Side-chain replacements in a minibinder against a Flavonifractor plautii DUF3775 protein

The starting design is an 85-residue minibinder with three helices and a short strand, modelled against a DUF3775 domain-containing protein from Flavonifractor plautii.

Target: MIDTAIVRRVIELARFRENAYRTYMNTHFPNDPTIDLGADHHLDSKEFQQYDKYDRELIHYLLELNYENVLDLEALMFLGRGDDSSFSAARDYLAETYPSSEGKGIAVDYLSSKGPLADYLESGLELL

Starting design: MEEDLPSIKINFEEVVRELRSAAGKPPTPAELRELKEEAFGEFMALARRVVAYQAGRGLSDEEARERIAKLARFLKGQLNHAIDP

Backbone model:
């Protein structure tokens, strides 16, 4: 199973991104769930640049990991989110579903798509 | 000039909810990825229309490409937070 130090680093990067996203959204869209694509000046803001920086750092870090570590992270996320009752069940499902390392980009995209990734991974570690 | 700019407003949660309701059951991880990819494609078509409108009003080709890339990253973030909490 993946080194816990790697999991903690992913948690840290995911938390930085989450905090930056919240700052960005609170600054530019405080009370409005509807976004006007024609009003796009917020994309030039320092808040968006900070969010974008951490999002790219998280994705880059995940892409540098070996495939087995990426699948371990996804299994930890499934465990922490409550999708599976055990790490080994989640890991067996992933090995069957993604047998080739050519699926690493898909797995990284899926992991990085979760806003609460840090919370899921922390919960997964507690359930081990 | 700004008053003539078309307003393209998106409520991401409503778009995602409509896509999910067509399935009638909780999606599997693979189905969720397909829903996100489909919604992202629709959002990018709208983003390209916005940038094409802006390009007609003086953006260089390079500026338009950068704007599309920023919009793609923004829209992906919105979709992720709306569909996959």
């Amino acid at each position: 199973m993946i080194d816990t130090a790697i999991v903690r680093r992913v948690i840290e990067l995911a938390r930085f991104r989450e905090n930056a996203y919240r700052t960005y959204m609170n600054t530019h869209f405080p009370n409005d769930p509807t976004i006007d694509l024609g009003a796009d000046h917020h994309l030039d803001s320092k808040e968006f640049q900070q969010y974008d920086k951490y999002d790219r750092e998280l994705i880059h870090y995940l892409l540098e990991l070996n495939y087995e570590n990426v699948l371990d992270l996804e299994a930890l996320m499934f465990l922490g989110r409550g999708d599976d009752s055990s790490f080994s069940a989640a890991r067996d499902y992933l090995a069957e579903t993604y047998p080739s390392s050519e699926g690493k980009g898909i797995a990284v995209d899926y992991l990085s798509s979760k806003g609460p990734l840090a919370d899921y991974l922390e919960s997964g570690l507690e359930l081990l | 000039m700004e008053e003539d700019l078309p307003s393209i407003k998106i409520n991401f949660e409503e778009v995602v909810r409509e896509l999910r309701s067509a399935a009638g059951k909780p999606p599997t991880p693979a189905e969720l990825r397909e829903l996100k990819e489909e919604a992202f494609g629709e959002f990018m078509a709208l983003a390209r229309r916005v940038v094409a409108y802006q390009a007609g009003r003086g953006l260089s080709d390079e500026e338009a490409r950068e704007r599309i890339a920023k919009l793609a990253r923004f829209l992906k973030g919105q979709l992720n937070h709306a569909i996959d909490p």

The binder's strand pairs with the target's through backbone hydrogen bonds to Ile35 and Leu37. Its third helix supplies most other contacts: Phe74 sits among hydrophobic target side chains, while Arg67, Lys70 and Arg73 meet target aspartates. All structures and binding changes here come from computation, not experiment. Each mutant is built on and compared with the best design so far, which I call the template.

K9N gives a predicted gain and becomes the template. On the binder's strand, asparagine touches the target's Thr34 and Asp36 just as lysine did. Elsewhere, binder His81 gains a hydrogen bond to target Glu18 and binder Arg67 one to the backbone of target Asp40, while binder Lys76 loses its salt bridge. The local contacts don't explain the gain.

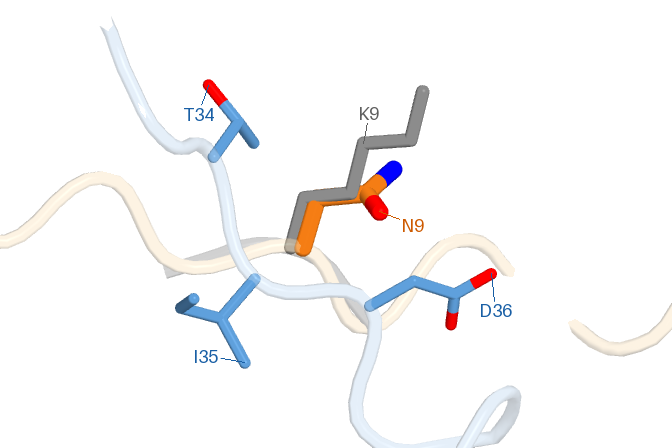
K9N beside target Thr34, Ile35 and Asp36, with the old side chain gray, the new one orange and target residues blue. Dashes in these pictures mark polar contacts in a single prediction; the text follows the consensus of the predictions, so the two can differ.

N11D with V50L leaves predicted affinity essentially unchanged, so the template stays. Binder Asn11 hydrogen-bonds to the target's Thr34, whereas aspartate only grazes Pro33 and Thr34. In the second helix, leucine meets the target's Leu37 as valine did. Both replacements may be harmless, or their effects may cancel.

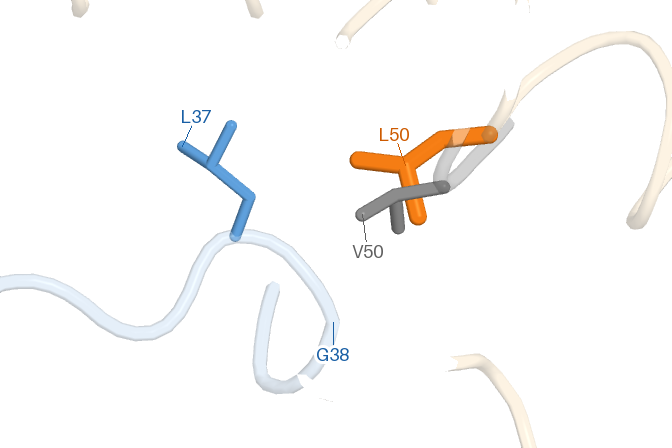
V50L near target Leu37 and Gly38.

K70A brings a large predicted loss. Binder Lys70 lays its hydrocarbon stem against the target's Leu43 and Phe48 and pairs its charged tip with Asp44. Alanine can do neither job, which probably explains the result, though this mutant has no reliable modelled placement from which to read contacts.

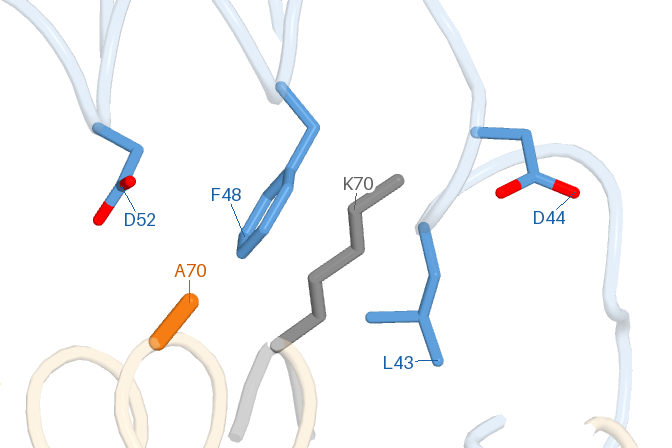
K70A with target Leu43, Asp44, Phe48 and Asp52.

Q54R plus F74W comes out behind in the prediction. In the second helix, arginine trades glutamine's hydrogen bond to the target's Asp40 for a salt bridge, and also bonds to the Gly38 backbone. Tryptophan keeps most of phenylalanine's neighbors, hydrogen-bonds to the target's Tyr24 and reaches Leu37, but loses Phe29. The larger ring may fit less comfortably, although either replacement could be responsible.

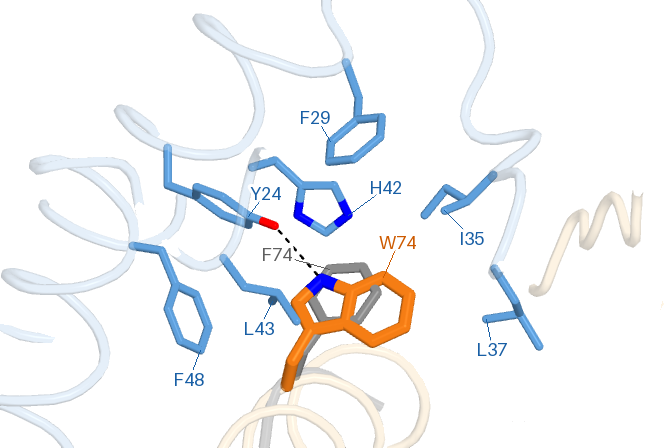
F74W among target Tyr24, Phe29, Ile35, Leu37, His42, Leu43 and Phe48.

N9F is computed to be unfavorable. Phenylalanine touches the same target residues as asparagine, Thr34 and Asp36, so the contacts offer little explanation. Since asparagine beats both lysine and phenylalanine, this polar face of the strand may prefer a compact, polar partner.

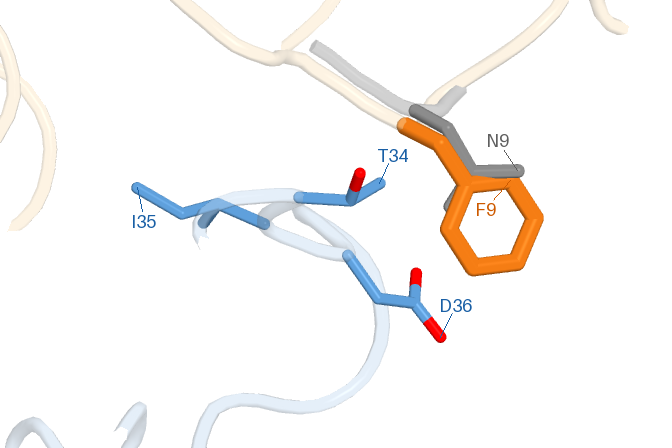
N9F beside target Thr34, Ile35 and Asp36.

With P85Q, predicted affinity falls. The binder's terminal proline rests against the target's Pro116 and makes a backbone hydrogen bond to Tyr120. Glutamine holds no lasting contact, and neighboring binder Asp84 loses its backbone bond to target Lys114. Proline's rigid ring plausibly keeps the tail in position.

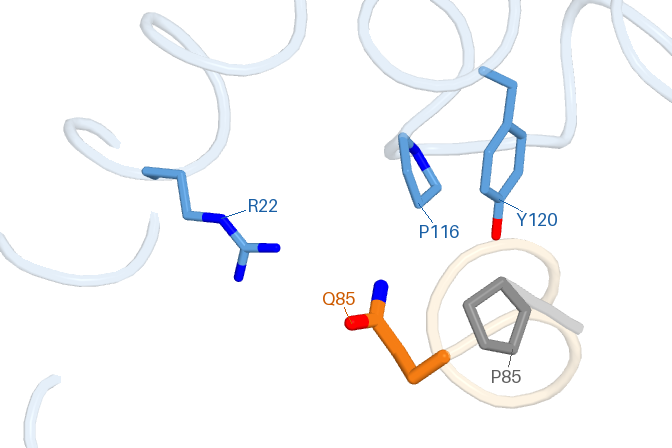
P85Q with target Arg22, Pro116 and Tyr120.

N80H is predicted to destabilize the complex. Near the end of the third helix, histidine touches the target's Ser113, as asparagine did, and adds no partner. Binder Arg67 and Asp84 lose hydrogen bonds involving backbone atoms, so the bulkier ring may shift how the helix sits.

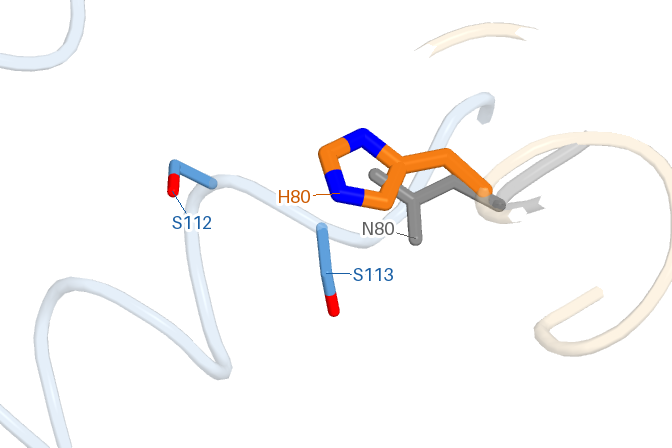
N80H next to target Ser112 and Ser113.

K36D together with R73G falls far behind in the prediction, and no dependable binding arrangement emerges. In the template, binder Lys36 lies near the like-charged target Lys114, while binder Arg73 bridges to target Asp52 but sits near Arg56. Removing those repulsions sounds helpful, but glycine tends to destabilize helices and leaves no side chain for packing. That is one possible cause, and Asp36 in the binder could also contribute.

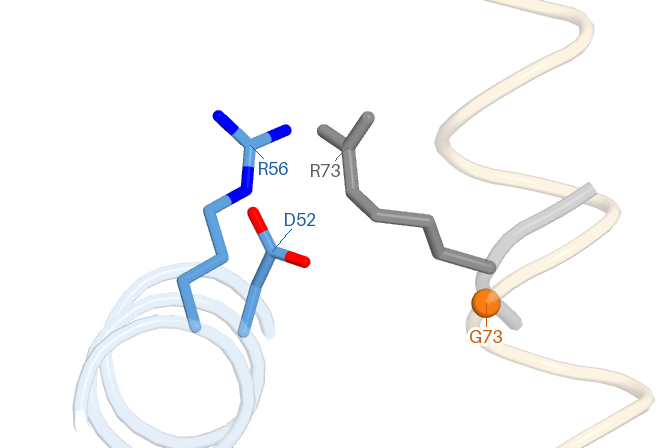
R73G with target Asp52 and Arg56.

R73T is predicted to stabilize the complex and is carried forward. Threonine gives up the salt bridge to the target's Asp52, escapes the nearby positive charge of Arg56, and settles against Phe48, which binder Phe74 stops touching. The bridge is evidently dispensable in the model. A short side chain that can still pack, as glycine cannot, seems to suit this spot.

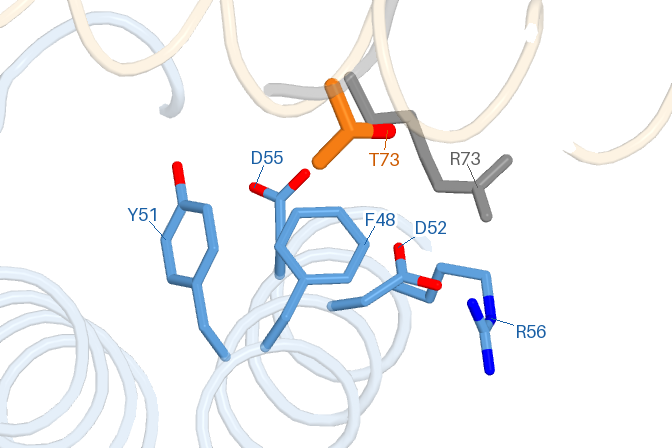
R73T among target Phe48, Tyr51, Asp52, Asp55 and Arg56.

For N80R with H81F, the predicted loss is large. Where asparagine touched only the target's Ser113, arginine adds a salt bridge to Asp55 and hydrogen bonds to Tyr51 and the Ser112 backbone, but also approaches the positive Arg17. Phenylalanine keeps histidine's packing and adds Tyr51, yet cannot hydrogen-bond to the target's Glu18. Repulsion or the lost bond may outweigh the additions, and the pair doesn't tell us which.

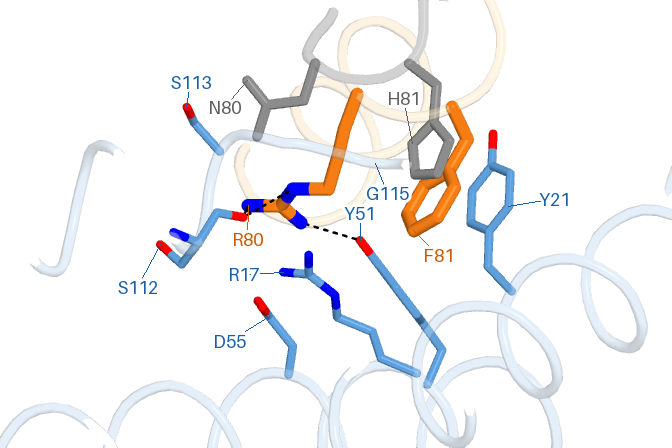
N80R and H81F with target Arg17, Tyr21, Tyr51, Asp55, Ser113 and Gly115.

R67S lowers predicted affinity. Binder Arg67, early in the third helix, forms salt bridges with the target's Asp40 and Asp44 and hydrogen-bonds to the Asp40 backbone. Serine keeps no stable contact, presumably being too short to reach this acidic patch and lacking the charge to complement it.

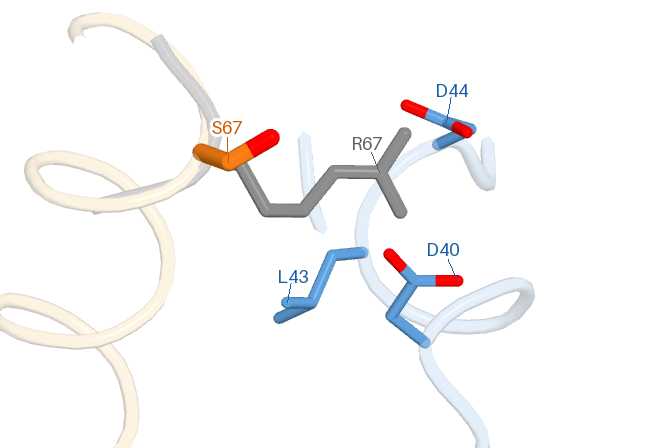
R67S with target Asp40, Leu43 and Asp44.

Q54A also comes out behind in the prediction. Alanine cannot make glutamine's hydrogen bond to the target's Asp40, and nearby binder Val50 loses touch with target Leu37. Polar contacts gained elsewhere apparently fail to compensate, suggesting that glutamine helps hold the second helix against the target.

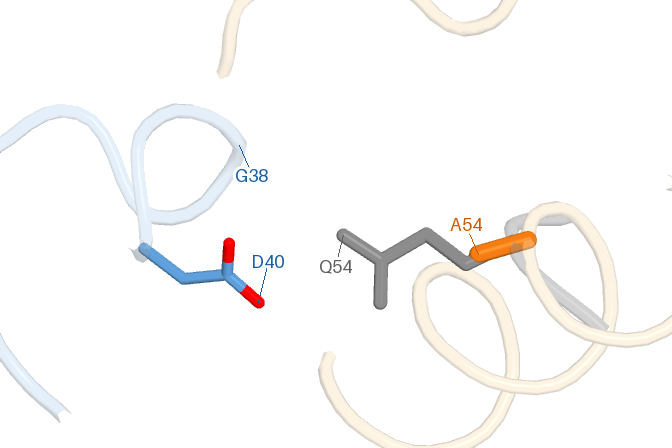
Q54A near target Gly38 and Asp40.

I10V combined with K70F is computed to be strongly unfavorable. Binder Ile10 pairs its backbone with the target's Ile35 and touches Leu37, but valine contacts Pro33 instead, suggesting that the strand pairing has slipped. Phenylalanine retains lysine's packing with the target's Leu43 and Phe48 and adds Ile35, but forfeits the Asp44 salt bridge and a hydrogen bond to the Leu43 backbone. Either disruption could be costly.

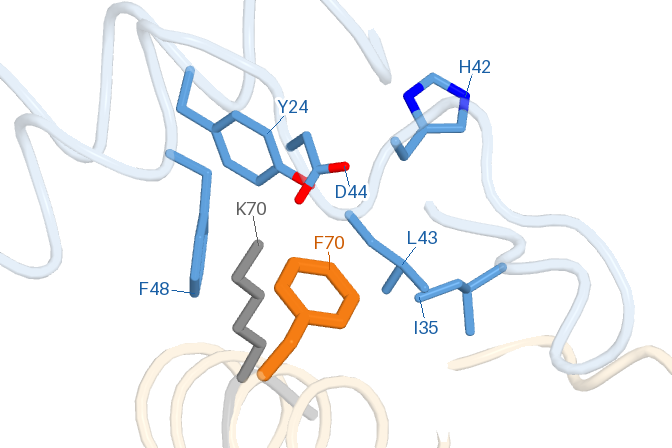
K70F among target Tyr24, Ile35, His42, Leu43, Asp44 and Phe48.

Predicted affinity drops sharply with R67Y. Tyrosine lies against the target's Asp40 and Leu43 and hydrogen-bonds to the Leu37 backbone, but arginine's salt bridges are gone. Binder Gln54 also loses its bond to target Asp40. The ring may disturb its surroundings as well as removing the charge, which would explain why it fares worse than serine.

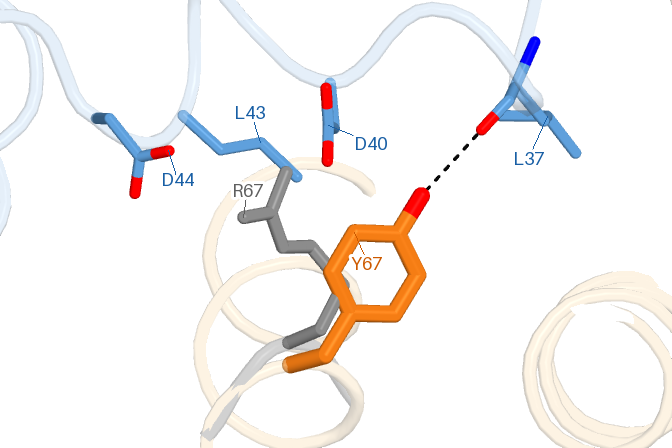
R67Y with target Leu37, Asp40, Leu43 and Asp44.

F12Y with K70R yields a predicted loss. Arginine reproduces lysine's contacts with the target's Leu43, Asp44 and Phe48. At the start of the first helix, however, tyrosine no longer holds phenylalanine's contact with the target's Ile35, perhaps because its hydroxyl suits that hydrophobic spot poorly. This makes F12Y the likelier cause, though neither replacement is tested alone.

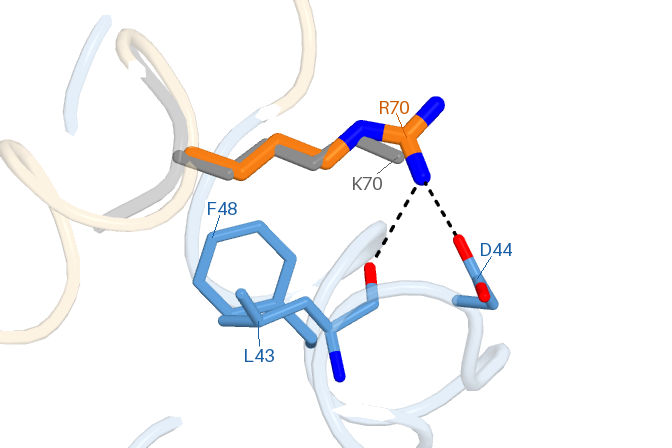
K70R beside target Leu43, Asp44 and Phe48.

P29D with Q78K raises predicted affinity, and both join the template. Binder Pro29, in the second helix, has no persistent target contact, whereas aspartate forms a salt bridge with the target's Arg81 and a hydrogen bond to Tyr110. Lysine loses glutamine's hydrogen bond to the target's Tyr21 but stays against Met25 and Ile35. Binder Leu75 also reaches target Leu37. The new polar anchor is an appealing explanation, but the gain belongs to the pair.

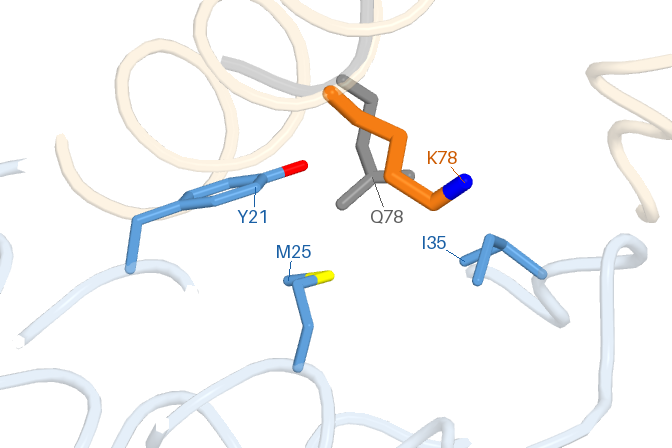
Q78K with target Tyr21, Met25 and Ile35.

R67N is computed to be unfavorable. Asparagine manages a hydrogen bond to the target's Asp40 but loses the salt bridges to Asp40 and Asp44. Taken with serine and tyrosine, this suggests that a neutral hydrogen-bond donor cannot stand in for arginine's reach and charge.

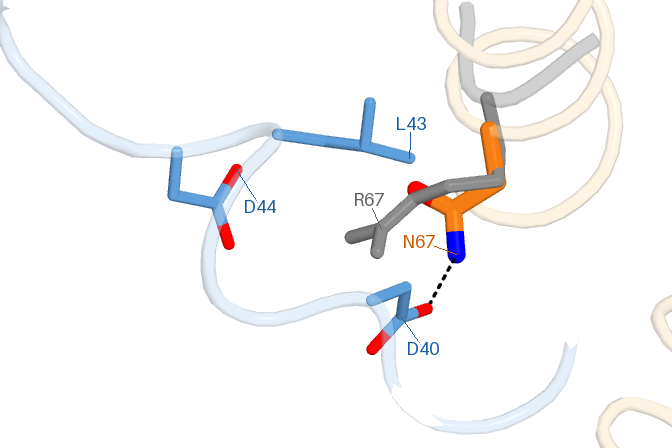
R67N with target Asp40, Leu43 and Asp44.

The best design overall carries K9N, P29D, R73T and Q78K. It comes out far ahead of the starting design in the prediction, with a confidently modelled interface.

Final design: MEEDLPSININFEEVVRELRSAAGKPPTDAELRELKEEAFGEFMALARRVVAYQAGRGLSDEEARERIAKLATFLKGKLNHAIDP

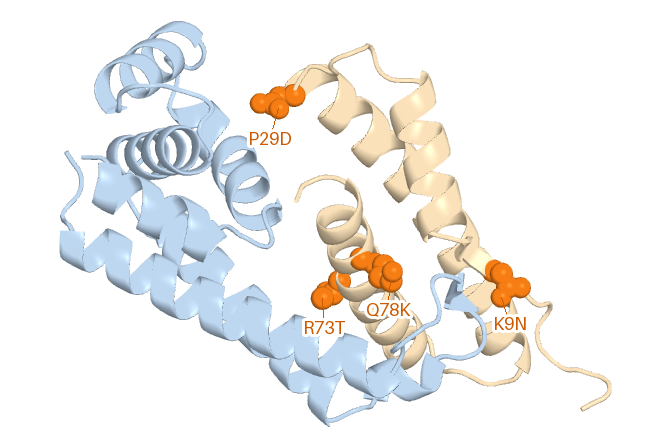
The final complex, with the target pale blue, the binder pale orange and side chains that differ from the start as orange spheres.

The predictions favor a binder that pairs with the target's strand through the backbones of residues 8, 10 and 12, with compact, polar Asn9 facing the target's Thr34 and Asp36. Hydrophobic binder residues Ile10, Phe12 and Phe74 cover the target surface around Ile35, Leu37 and Leu43, and short Thr73 fits against the target's Phe48 and Tyr51.

At the target's Asp40 and Asp44, the predictions favor long, positive side chains at binder positions 67 and 70, supported by a hydrogen bond from Gln54. Toward the binder's tail they favor keeping Asn80 and rigid Pro85, and probably His81 for its bond to the target's Glu18. Binder Asp29, opposite the target's Arg81 and Tyr110, is favored in combination with Lys78.

The predictions argue against neutralizing positions 67 or 70, trimming Gln54, or adding aromatic bulk at 9, 67 or 80. Glycine in the third helix, a slipped strand pairing and arginines close to target arginines also look risky, though that evidence is less direct. Extra contacts alone are a poor guide, since several mutants gain them and still lose predicted affinity.